The target was a bacterial PIN domain-containing protein.

Target sequence: MITVCDTGPIVAYLNRNDPYHDWATAVMKQLRPPLLTCEAVLTEAVYFLRDDALDIDPLFLMLERAALLIDFDMSAHWPRMHTLMRRYPSMDLADASIVVISDVHARSQVLTLDVNDFSTYRRNDRRVIPFISPAARQARERRRRPATRRGQRRSRVRLR

Starting binder sequence: MIQLTDDIYAKITYEEEEDDDEDEKAYLFTVFLYDADGEELEGLSLTMMFTLSPGDWSDEDKIEEAKKYAKKILNL

Here is the predicted structure of the unmutated complex.
Amino acid sequence: MITVCDTGPIVAYLNRNDPYHDWATAVMKQLRPPLLTCEAVLTEAVYFLRDDALDIDPLFLMLERAALLIDFDMSAHWPRMHTLMRRYPSMDLADASIVVISDVHARSQVLTLDVNDFSTYRRNDRRVIPFISPAARQARERRRRPATRRGQRRSRVRLR
Amino acid sequence: MIQLTDDIYAKITYEEEEDDDEDEKAYLFTVFLYDADGEELEGLSLTMMFTLSPGDWSDEDKIEEAKKYAKKILNL
Repeated sequence: MITVCDTGPIVAYLNRNDPYHDWATAVMKQLRPPLLTCEAVLTEAVYFLRDDALDIDPLFLMLERAALLIDFDMSAHWPRMHTLMRRYPSMDLADASIVVISDVHARSQVLTLDVNDFSTYRRNDRRVIPFISPAARQARERRRRPATRRGQRRSRVRLR
Repeated sequence: MIQLTDDIYAKITYEEEEDDDEDEKAYLFTVFLYDADGEELEGLSLTMMFTLSPGDWSDEDKIEEAKKYAKKILNL
């Protein structure tokens, strides 16, 4: 089983103060390395680590030790990413990359903290994206519109 | 509650999700894991999205498939 790793679990793993730190540490210990990811996810991860005044060296150690693998070529996939982001206006570049990686690997699952977003997204042929997240304790909302909470997260990413 | 391994127990619930593929049905499963003393293993408890073949699966059969899937991805 191939695991495609979103930003949230990476940041949770590397930040001892993250509410999901213990969950991310335990789950990643059970999953088979490498976890596949992309440059857009790593860009976000570096941003969040530095925003919390954390060292980025442990992220690069994960790459050196093949705990994470960058396995995505945006030049080969940008037309599909464009189509996805037009269909899902709140989808960012990292989410679009993760969805495309998920479709490329027939036997894959996404590791994410974003149950609502990944429950809503569909990959090519309009199929469900298999995923794992921490156990949900609140009733899941089926997202139609608007994506208000997603916009707040995009604001944080876009601040330069 | 169902037994996953000698030492791990689970409480599994689910809801059906929309899927546009007529050859599958999608379910969102929540798997709470507990040790033999009844303490939750929060570090392993999961929400999982996966699919089953079409047809009339009983509640018990769906939960059994979710159990098999959780054991597989947790390497138990």

All structures and outcomes described here were computed rather than measured, so they are unverified predictions.

Taken together, L28Y and N75E were predicted to disfavor binding. On the binder's third strand, Leu28 had packed against the target's Val115 and Phe131. Tyrosine kept Val115 but exchanged Phe131 for Arg140, perhaps because its longer, polar-tipped side chain suited this hydrophobic patch less well. Position 75 stayed peripheral, and the binder's Asp19 and Asp20 lost their packing on the target. The starting sequence remained the working design.

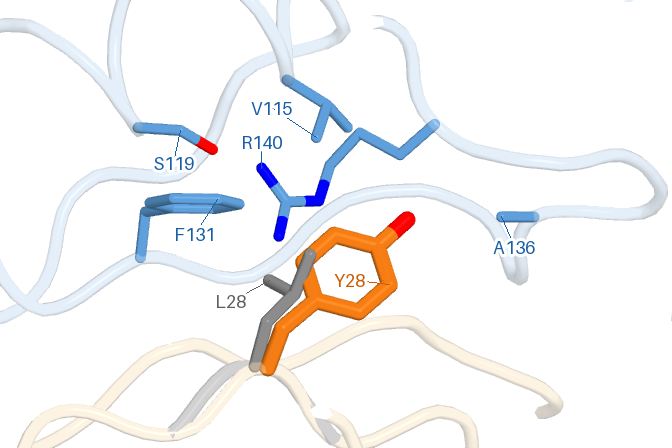
L28Y near target Val115, Phe131 and Arg140, with the old side chain gray, the new one orange and target residues blue. In every panel, a dashed line is a polar contact in that particular model; the text counts only contacts that most of the models share.

Introducing E18L, T47F, K72I and L74P gave much looser predicted binding, with no reliable placement on the target. The binder's Thr47, on its fourth strand, had paired backbones with target Ser133 and packed on Val115. A phenyl ring may have crowded that junction, though proline could also have disturbed the binder's helix at position 74.

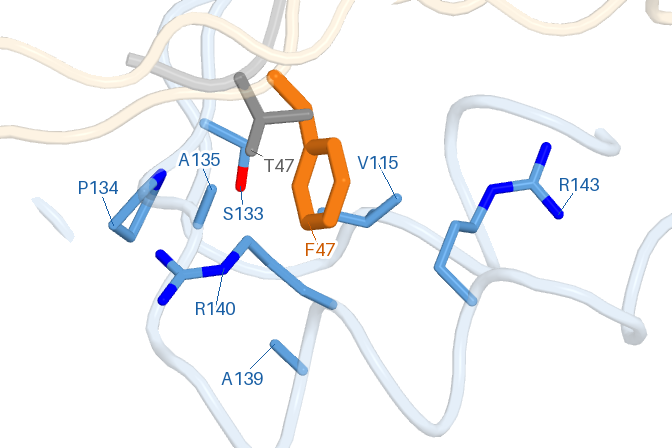
T47F beside target Val115, Ser133 and Pro134.

With D21Q and A26Y, the binder was expected to engage the target less readily. In a binder loop, Asp21 had rested against target Arg127, whereas neutral glutamine only grazed Arg126. Tyrosine on the third strand kept alanine's contact with target Val128 and reached Arg122, but the binder's Glu18 lost its backbone hydrogen bond to that arginine. Either the extra bulk or the lost charge could have unsettled the loop.

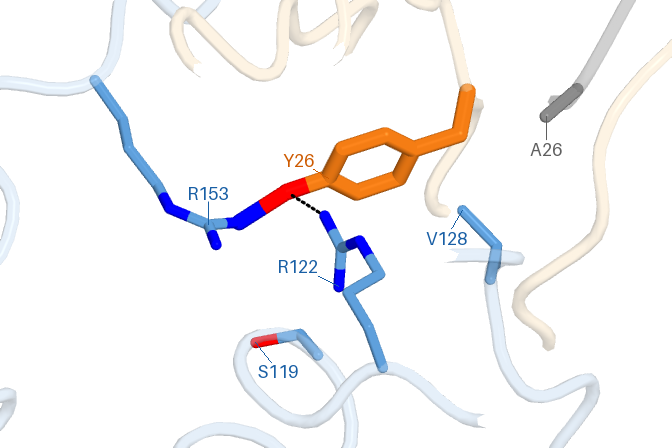
A26Y with target Arg122 and Val128.

The mutant with E40Q and L46K was a far weaker predicted hit than the working design, and its bound position was uncertain. Glutamine removed the charge behind the salt bridge from binder Glu40 to target Arg137. Leu46, on the fourth strand, had lain lightly against target Trp23, Val27 and Pro134, nonpolar surroundings that would offer a lysine's charge little compensation.

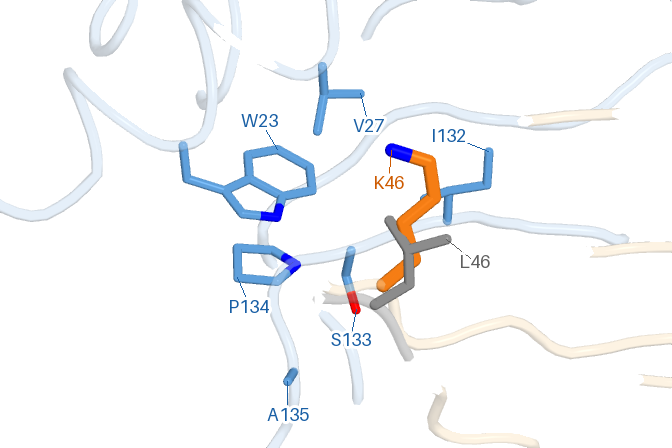
L46K laid onto the earlier design's pose, near target Trp23, Val27 and Pro134.

As a group, A26M, F32W, E40K and L74F appeared in the model to disfavor binding strongly. The binder's Met26 added packing on target Pro130 and Phe74 reached Trp23, while Trp32 traded Arg137 for Ala136. Lys40 made no lasting contact where glutamate had formed the salt bridge, as might be expected of a positive charge near arginine. Binder Ile73 also left target Ile132, so the new packing came with losses.

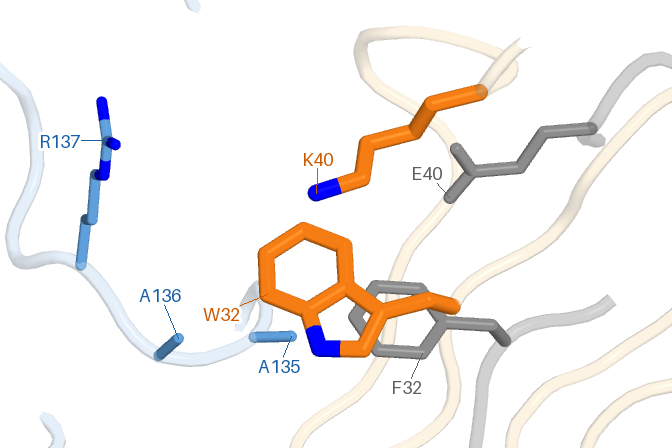
F32W and E40K with target Ala135, Ala136 and Arg137.

When E15F, E17D, L46K and Y69H were introduced, predicted binding became much looser and no trustworthy complex emerged. The binder's Glu15 and Glu17 had made little or no contact, and its helical Tyr69 had packed on target Met1. Lys46 recurred, this time with Glu40 intact, adding to the suspicion that position 46 tolerated charge poorly.

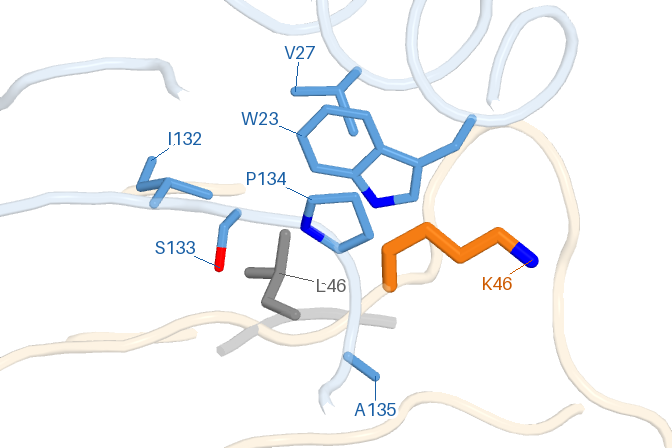
L46K superimposed on the earlier design's pose, beside target Trp23, Val27 and Ile132.

Carrying E18K and L46K, the binder was predicted to bind far less readily, again without a dependable pose. Lys18 put a positive charge in the loop that had hydrogen-bonded to target Arg122. Lys46 was the common thread among these poorly placed lysine mutants, although it was never tested alone.

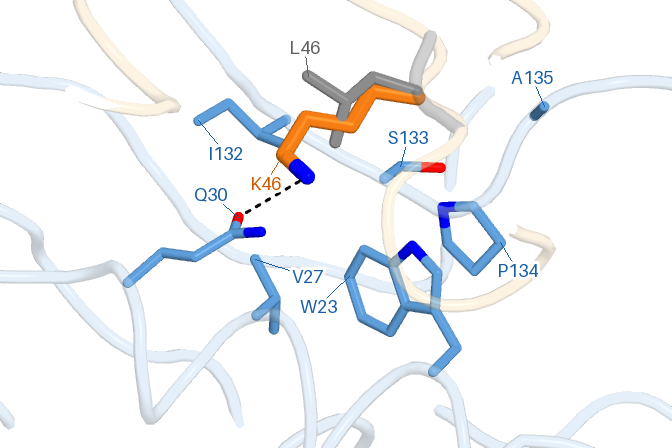
L46K with target Trp23, Val27 and Gln30.

The binder with D20W, S45M, M49E and I73T ranked as a much weaker predicted hit and could not be docked with confidence. Every replaced residue had touched the target. In particular, Met49 on the fourth strand had paired backbones with target Phe131 while its side chain packed on Ser119, Val128 and Phe131. Burying a carboxylate there would probably be costly.

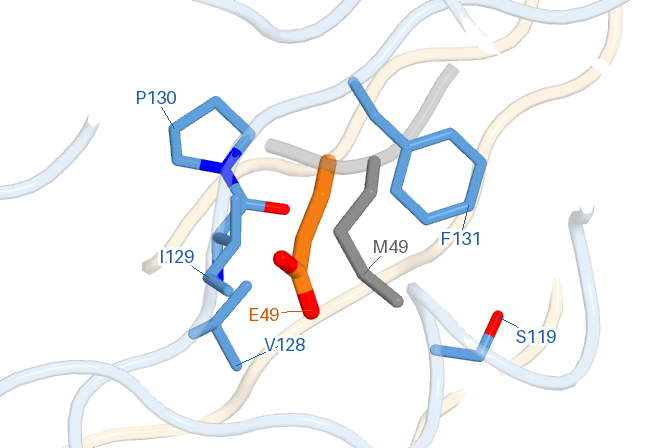
M49E laid onto the earlier design's pose, among target Ser119, Val128 and Phe131.

Taken together, F32R and N75G were predicted to favor binding. On the binder's third strand, Phe32 had packed on target Ala135 and Arg137. Arginine instead hydrogen-bonded to the backbone of Ala136, suggesting that a long hydrogen-bond donor suited this loop. Position 75 still just brushed target Gln30. Elsewhere, binder Leu46 settled on Trp23, Met49 reached Pro130 and Tyr69 hydrogen-bonded to Gln109, though Thr51 left Val128. Neither mutation could be credited separately, and both were carried into the new working design.

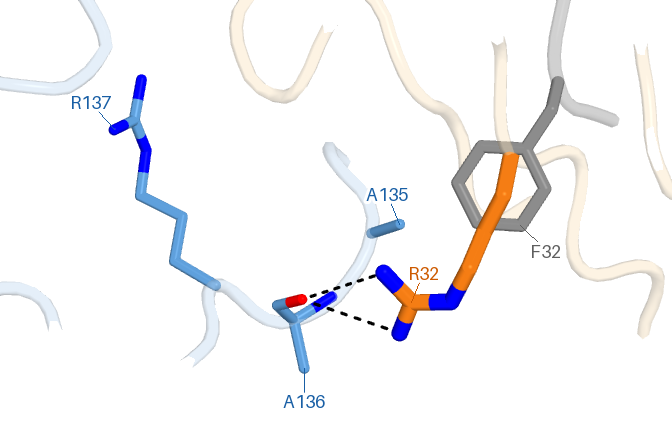
F32R with target Ala135, Ala136 and Arg137.

Introducing A26F, E42D, M49F and I73P loosened predicted binding greatly. The binder's Phe26 and Phe49 both packed on target Val128, but position 49 lost Pro130, and loop residues Glu18 and Asp19 lost their hydrogen bonds to the target. The neighboring rings may have crowded that loop away. Pro73, a poor fit for a helix, kept target Ile132 but lost Val27, while Asp42 remained marginal.

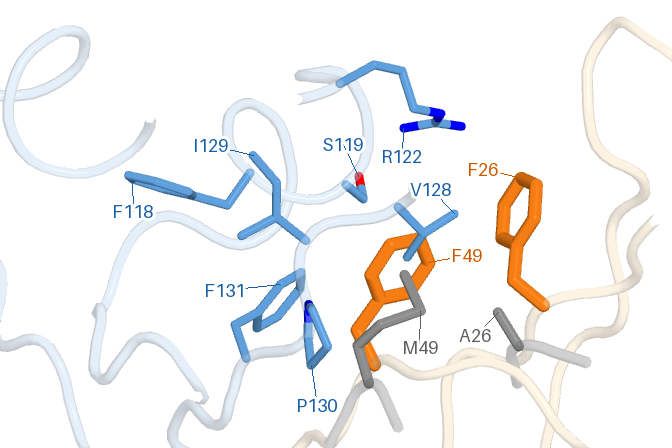
M49F and A26F around target Val128, Pro130 and Phe131.

With L44I, T47Y, M49E and G75T, the binder was expected to bind much less readily, and the model found no convincing arrangement. Positions 44 and 75 had hardly met the target. The likelier causes lay on the binder's pairing strand, where an aromatic ring again replaced Thr47 and a charge again replaced Met49.

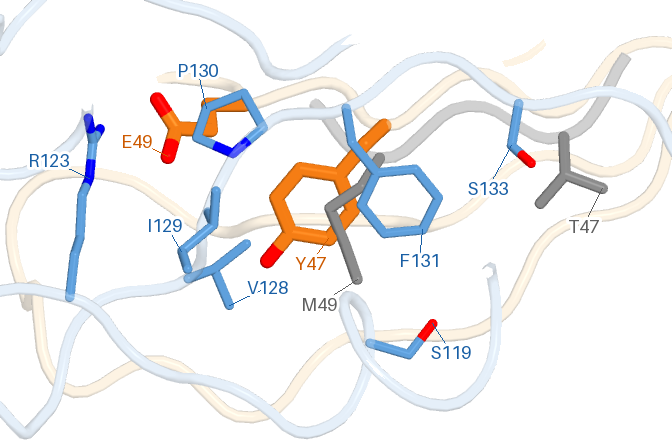
T47Y and M49E laid onto the earlier design's pose, near target Val128, Phe131 and Ser133.

The mutant with L46Y and I73L was a far weaker predicted hit than the working design. The binder's Tyr46 still packed on target Trp23, and Leu73 still met Val27 and Ile132. Hydrogen bonds from binder Asp19 to Val128 and from Ser45 to Trp23 disappeared, hinting at a subtly altered fit, but the contacts did not explain so large a drop.

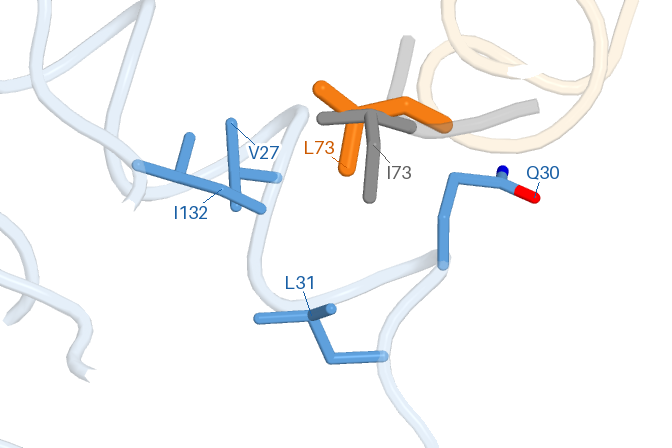
I73L with target Val27 and Ile132.

Together, D19I, M49I, K72Y and I73D were computed to disfavor binding strongly. Ile19 lost the binder loop's hydrogen bond to the backbone of target Val128, and the shorter, branched Ile49 no longer reached Ser119. On the binder's helix, Tyr72 found no stable partner, while Asp73 lost target Val27 and set a charge against Ile132, a plausible penalty.

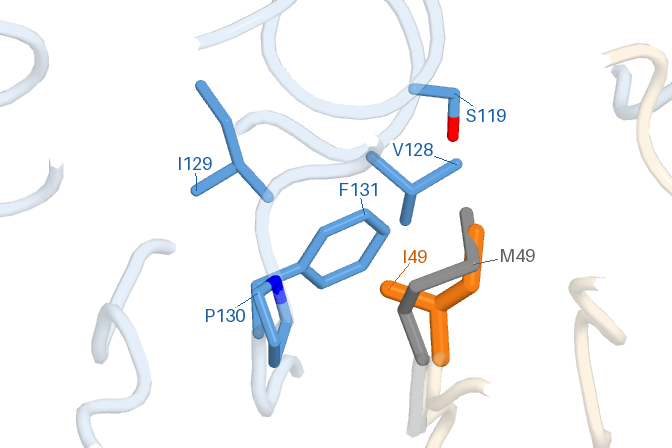
M49I with target Ser119, Val128 and Phe131.

When D19Q, G43A, S45H and I73V were introduced, predicted binding tightened. The binder's Gln19 kept its packing and hydrogen bond with target Val128 and added packing on Arg127, perhaps through its greater reach. His45 preserved the backbone hydrogen bonds to target Trp23 and Ala135 and also packed on Ala135. Val73 held both Val27 and Ile132, whereas Ala43 gave up glycine's backbone bond to Trp23. Their separate contributions were unresolved, and all four mutations joined the working design.

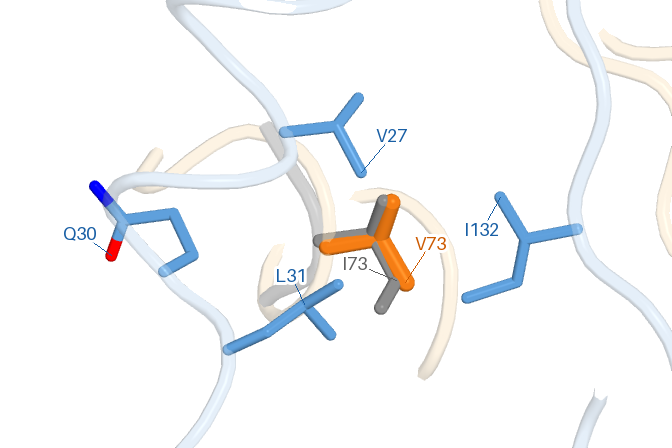
I73V with target Val27 and Ile132.

Carrying E42N and T47A, the binder was predicted to bind about as before. Asn42 lost the glutamate's packing on target Arg137. Ala47 lost a hydrogen bond to the backbone of target Pro134, yet still packed on Val115 and Ser133 and kept the strand pairing. Small size therefore seemed to matter more there than threonine's hydroxyl. The working design was left unchanged.

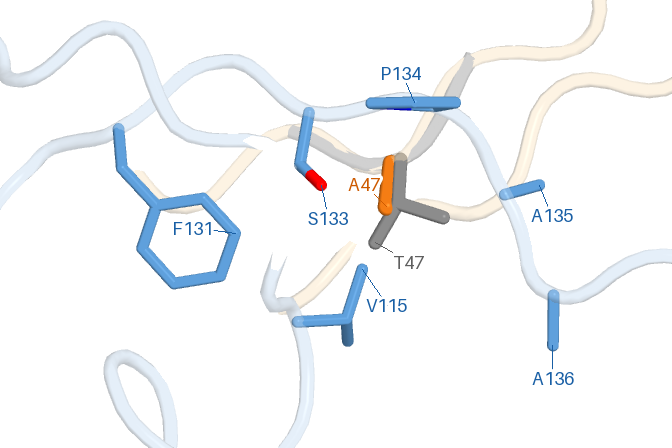
T47A with target Val115, Ser133 and Pro134.

The binder with E18Q, E40Q, M48N and M49D was a much weaker predicted hit, with no reliable bound pose. Its Glu40 no longer had a steady partner in the working design, so neutralizing it was an unlikely cause. Asp49 repeated the pattern of an acid facing target Val128 and Phe131, though the changes at binder positions 18 and 48 may have contributed.

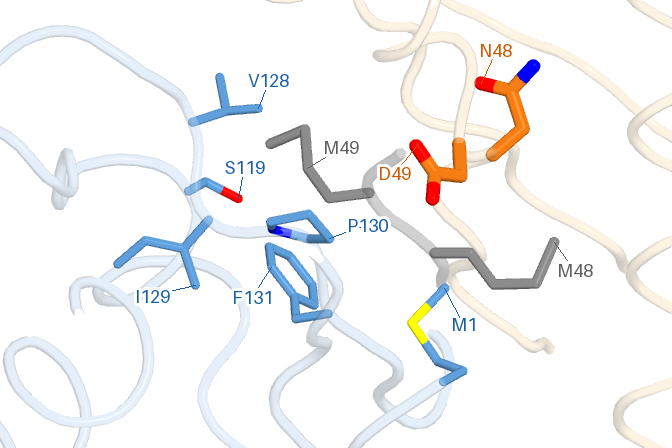
M49D and M48N laid onto the earlier design's pose, near target Val128, Pro130 and Phe131.

As a pair, M48N and L74F were predicted to disfavor binding strongly. The binder's Met48 had only grazed target Phe131, and Leu74 had only grazed Val27 and Gln30. After mutation those contacts dwindled, and binder Leu46 and Met49 lost Trp23 and Pro130, respectively. The mutated positions may have supported the binder's own strand and helix packing, affecting the interface indirectly.

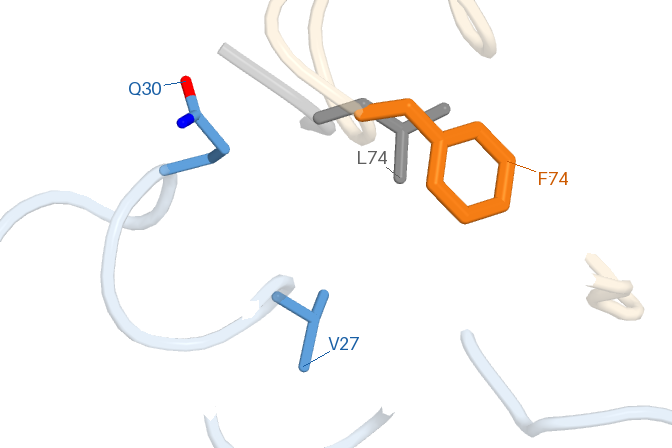
L74F with target Val27 and Gln30.

Introducing E17W and E18L gave much looser predicted binding and shifted the binder on the target. Trp17 made no lasting contact, and Leu18 packed on target Ser119 instead of hydrogen-bonding to Arg122. Binder Gln19 moved its hydrogen bonding from Val128 to Arg122 and Arg126, and Asp20 lost its backbone bond to Arg126. Hydrophobic replacements for these acids seemed ill suited to so arginine-rich a surface.

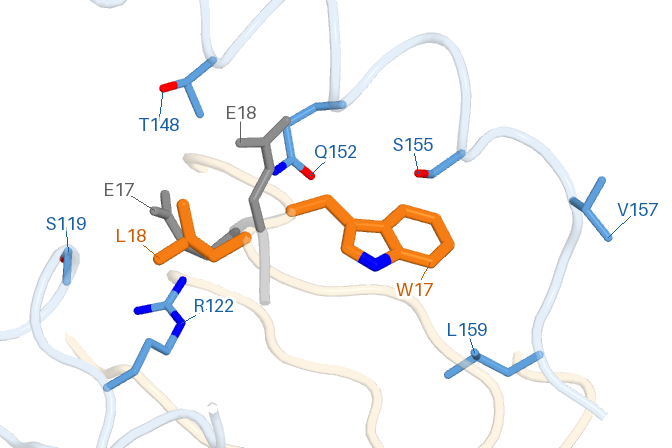
E17W and E18L, with the old binder laid onto the new pose, near target Ser119 and Arg122.

With E42K and M48P, the binder was expected to engage the target far less readily. Lys42 lost the glutamate's contact with target Arg137, but asparagine had lost it too without evident cost. Charge repulsion was possible, as was damage from proline, which lacks an amide hydrogen and could distort the pairing strand. The neighboring binder Met49 lost its packing on target Pro130.

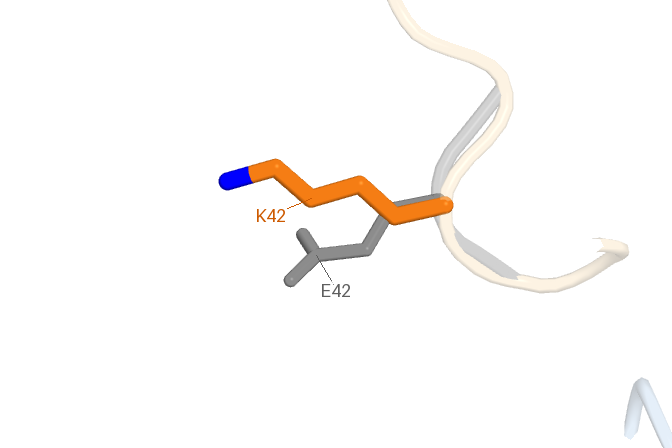
E42K, with the old binder laid onto the new pose and no target residue close enough to draw.

The best design overall carried D19Q, F32R, G43A, S45H, I73V and N75G. It was predicted to bind far better than the starting binder, with a confidently modelled interface.

Final binder sequence: MIQLTDDIYAKITYEEEEQDDEDEKAYLFTVRLYDADGEELEALHLTMMFTLSPGDWSDEDKIEEAKKYAKKVLGL

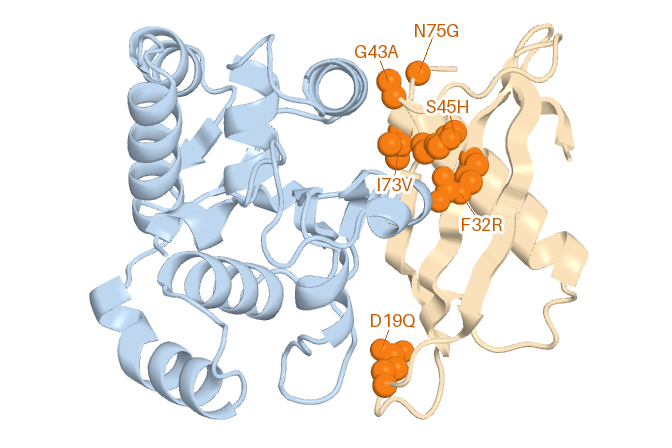
The final complex, with the target pale blue, the binder pale orange and side chains that differ from the start as orange spheres.

The predictions favored a binder that laid a strand along the target, with binder positions 45, 47 and 49 pairing backbones with Ala135, Ser133 and Phe131. Position 49 was best served by methionine, flexible and nonpolar enough to cover target Ser119, Val128, Pro130 and Phe131. Position 47 suited a small residue, threonine or alanine. Modest hydrophobic side chains completed the packing: Ala26 on target Val128, Leu28 on Phe131, Leu46 on Trp23, and Val73 on Val27 and Ile132.

Around this core, the predictions favored polar partners. The binder loop of Glu18, Gln19, Asp20 and Asp21 met target Arg122, Arg126, Arg127 and Val128, with Asp21 forming a salt bridge to Arg127. Binder Arg32 hydrogen-bonded to the backbone of target Ala136, His45 packed on Ala135, and Tyr69 hydrogen-bonded to Gln109.

The predictions argued against charge at binder positions 46, 49 and 73, aromatic bulk at 26 and 47, hydrophobic substitutions in the acidic loop, and proline in the pairing strand or helix. Met48 and Leu74 also seemed worth keeping despite their slight contact with the target. Because every mutant combined mutations, these preferences remained inferences from recurring patterns.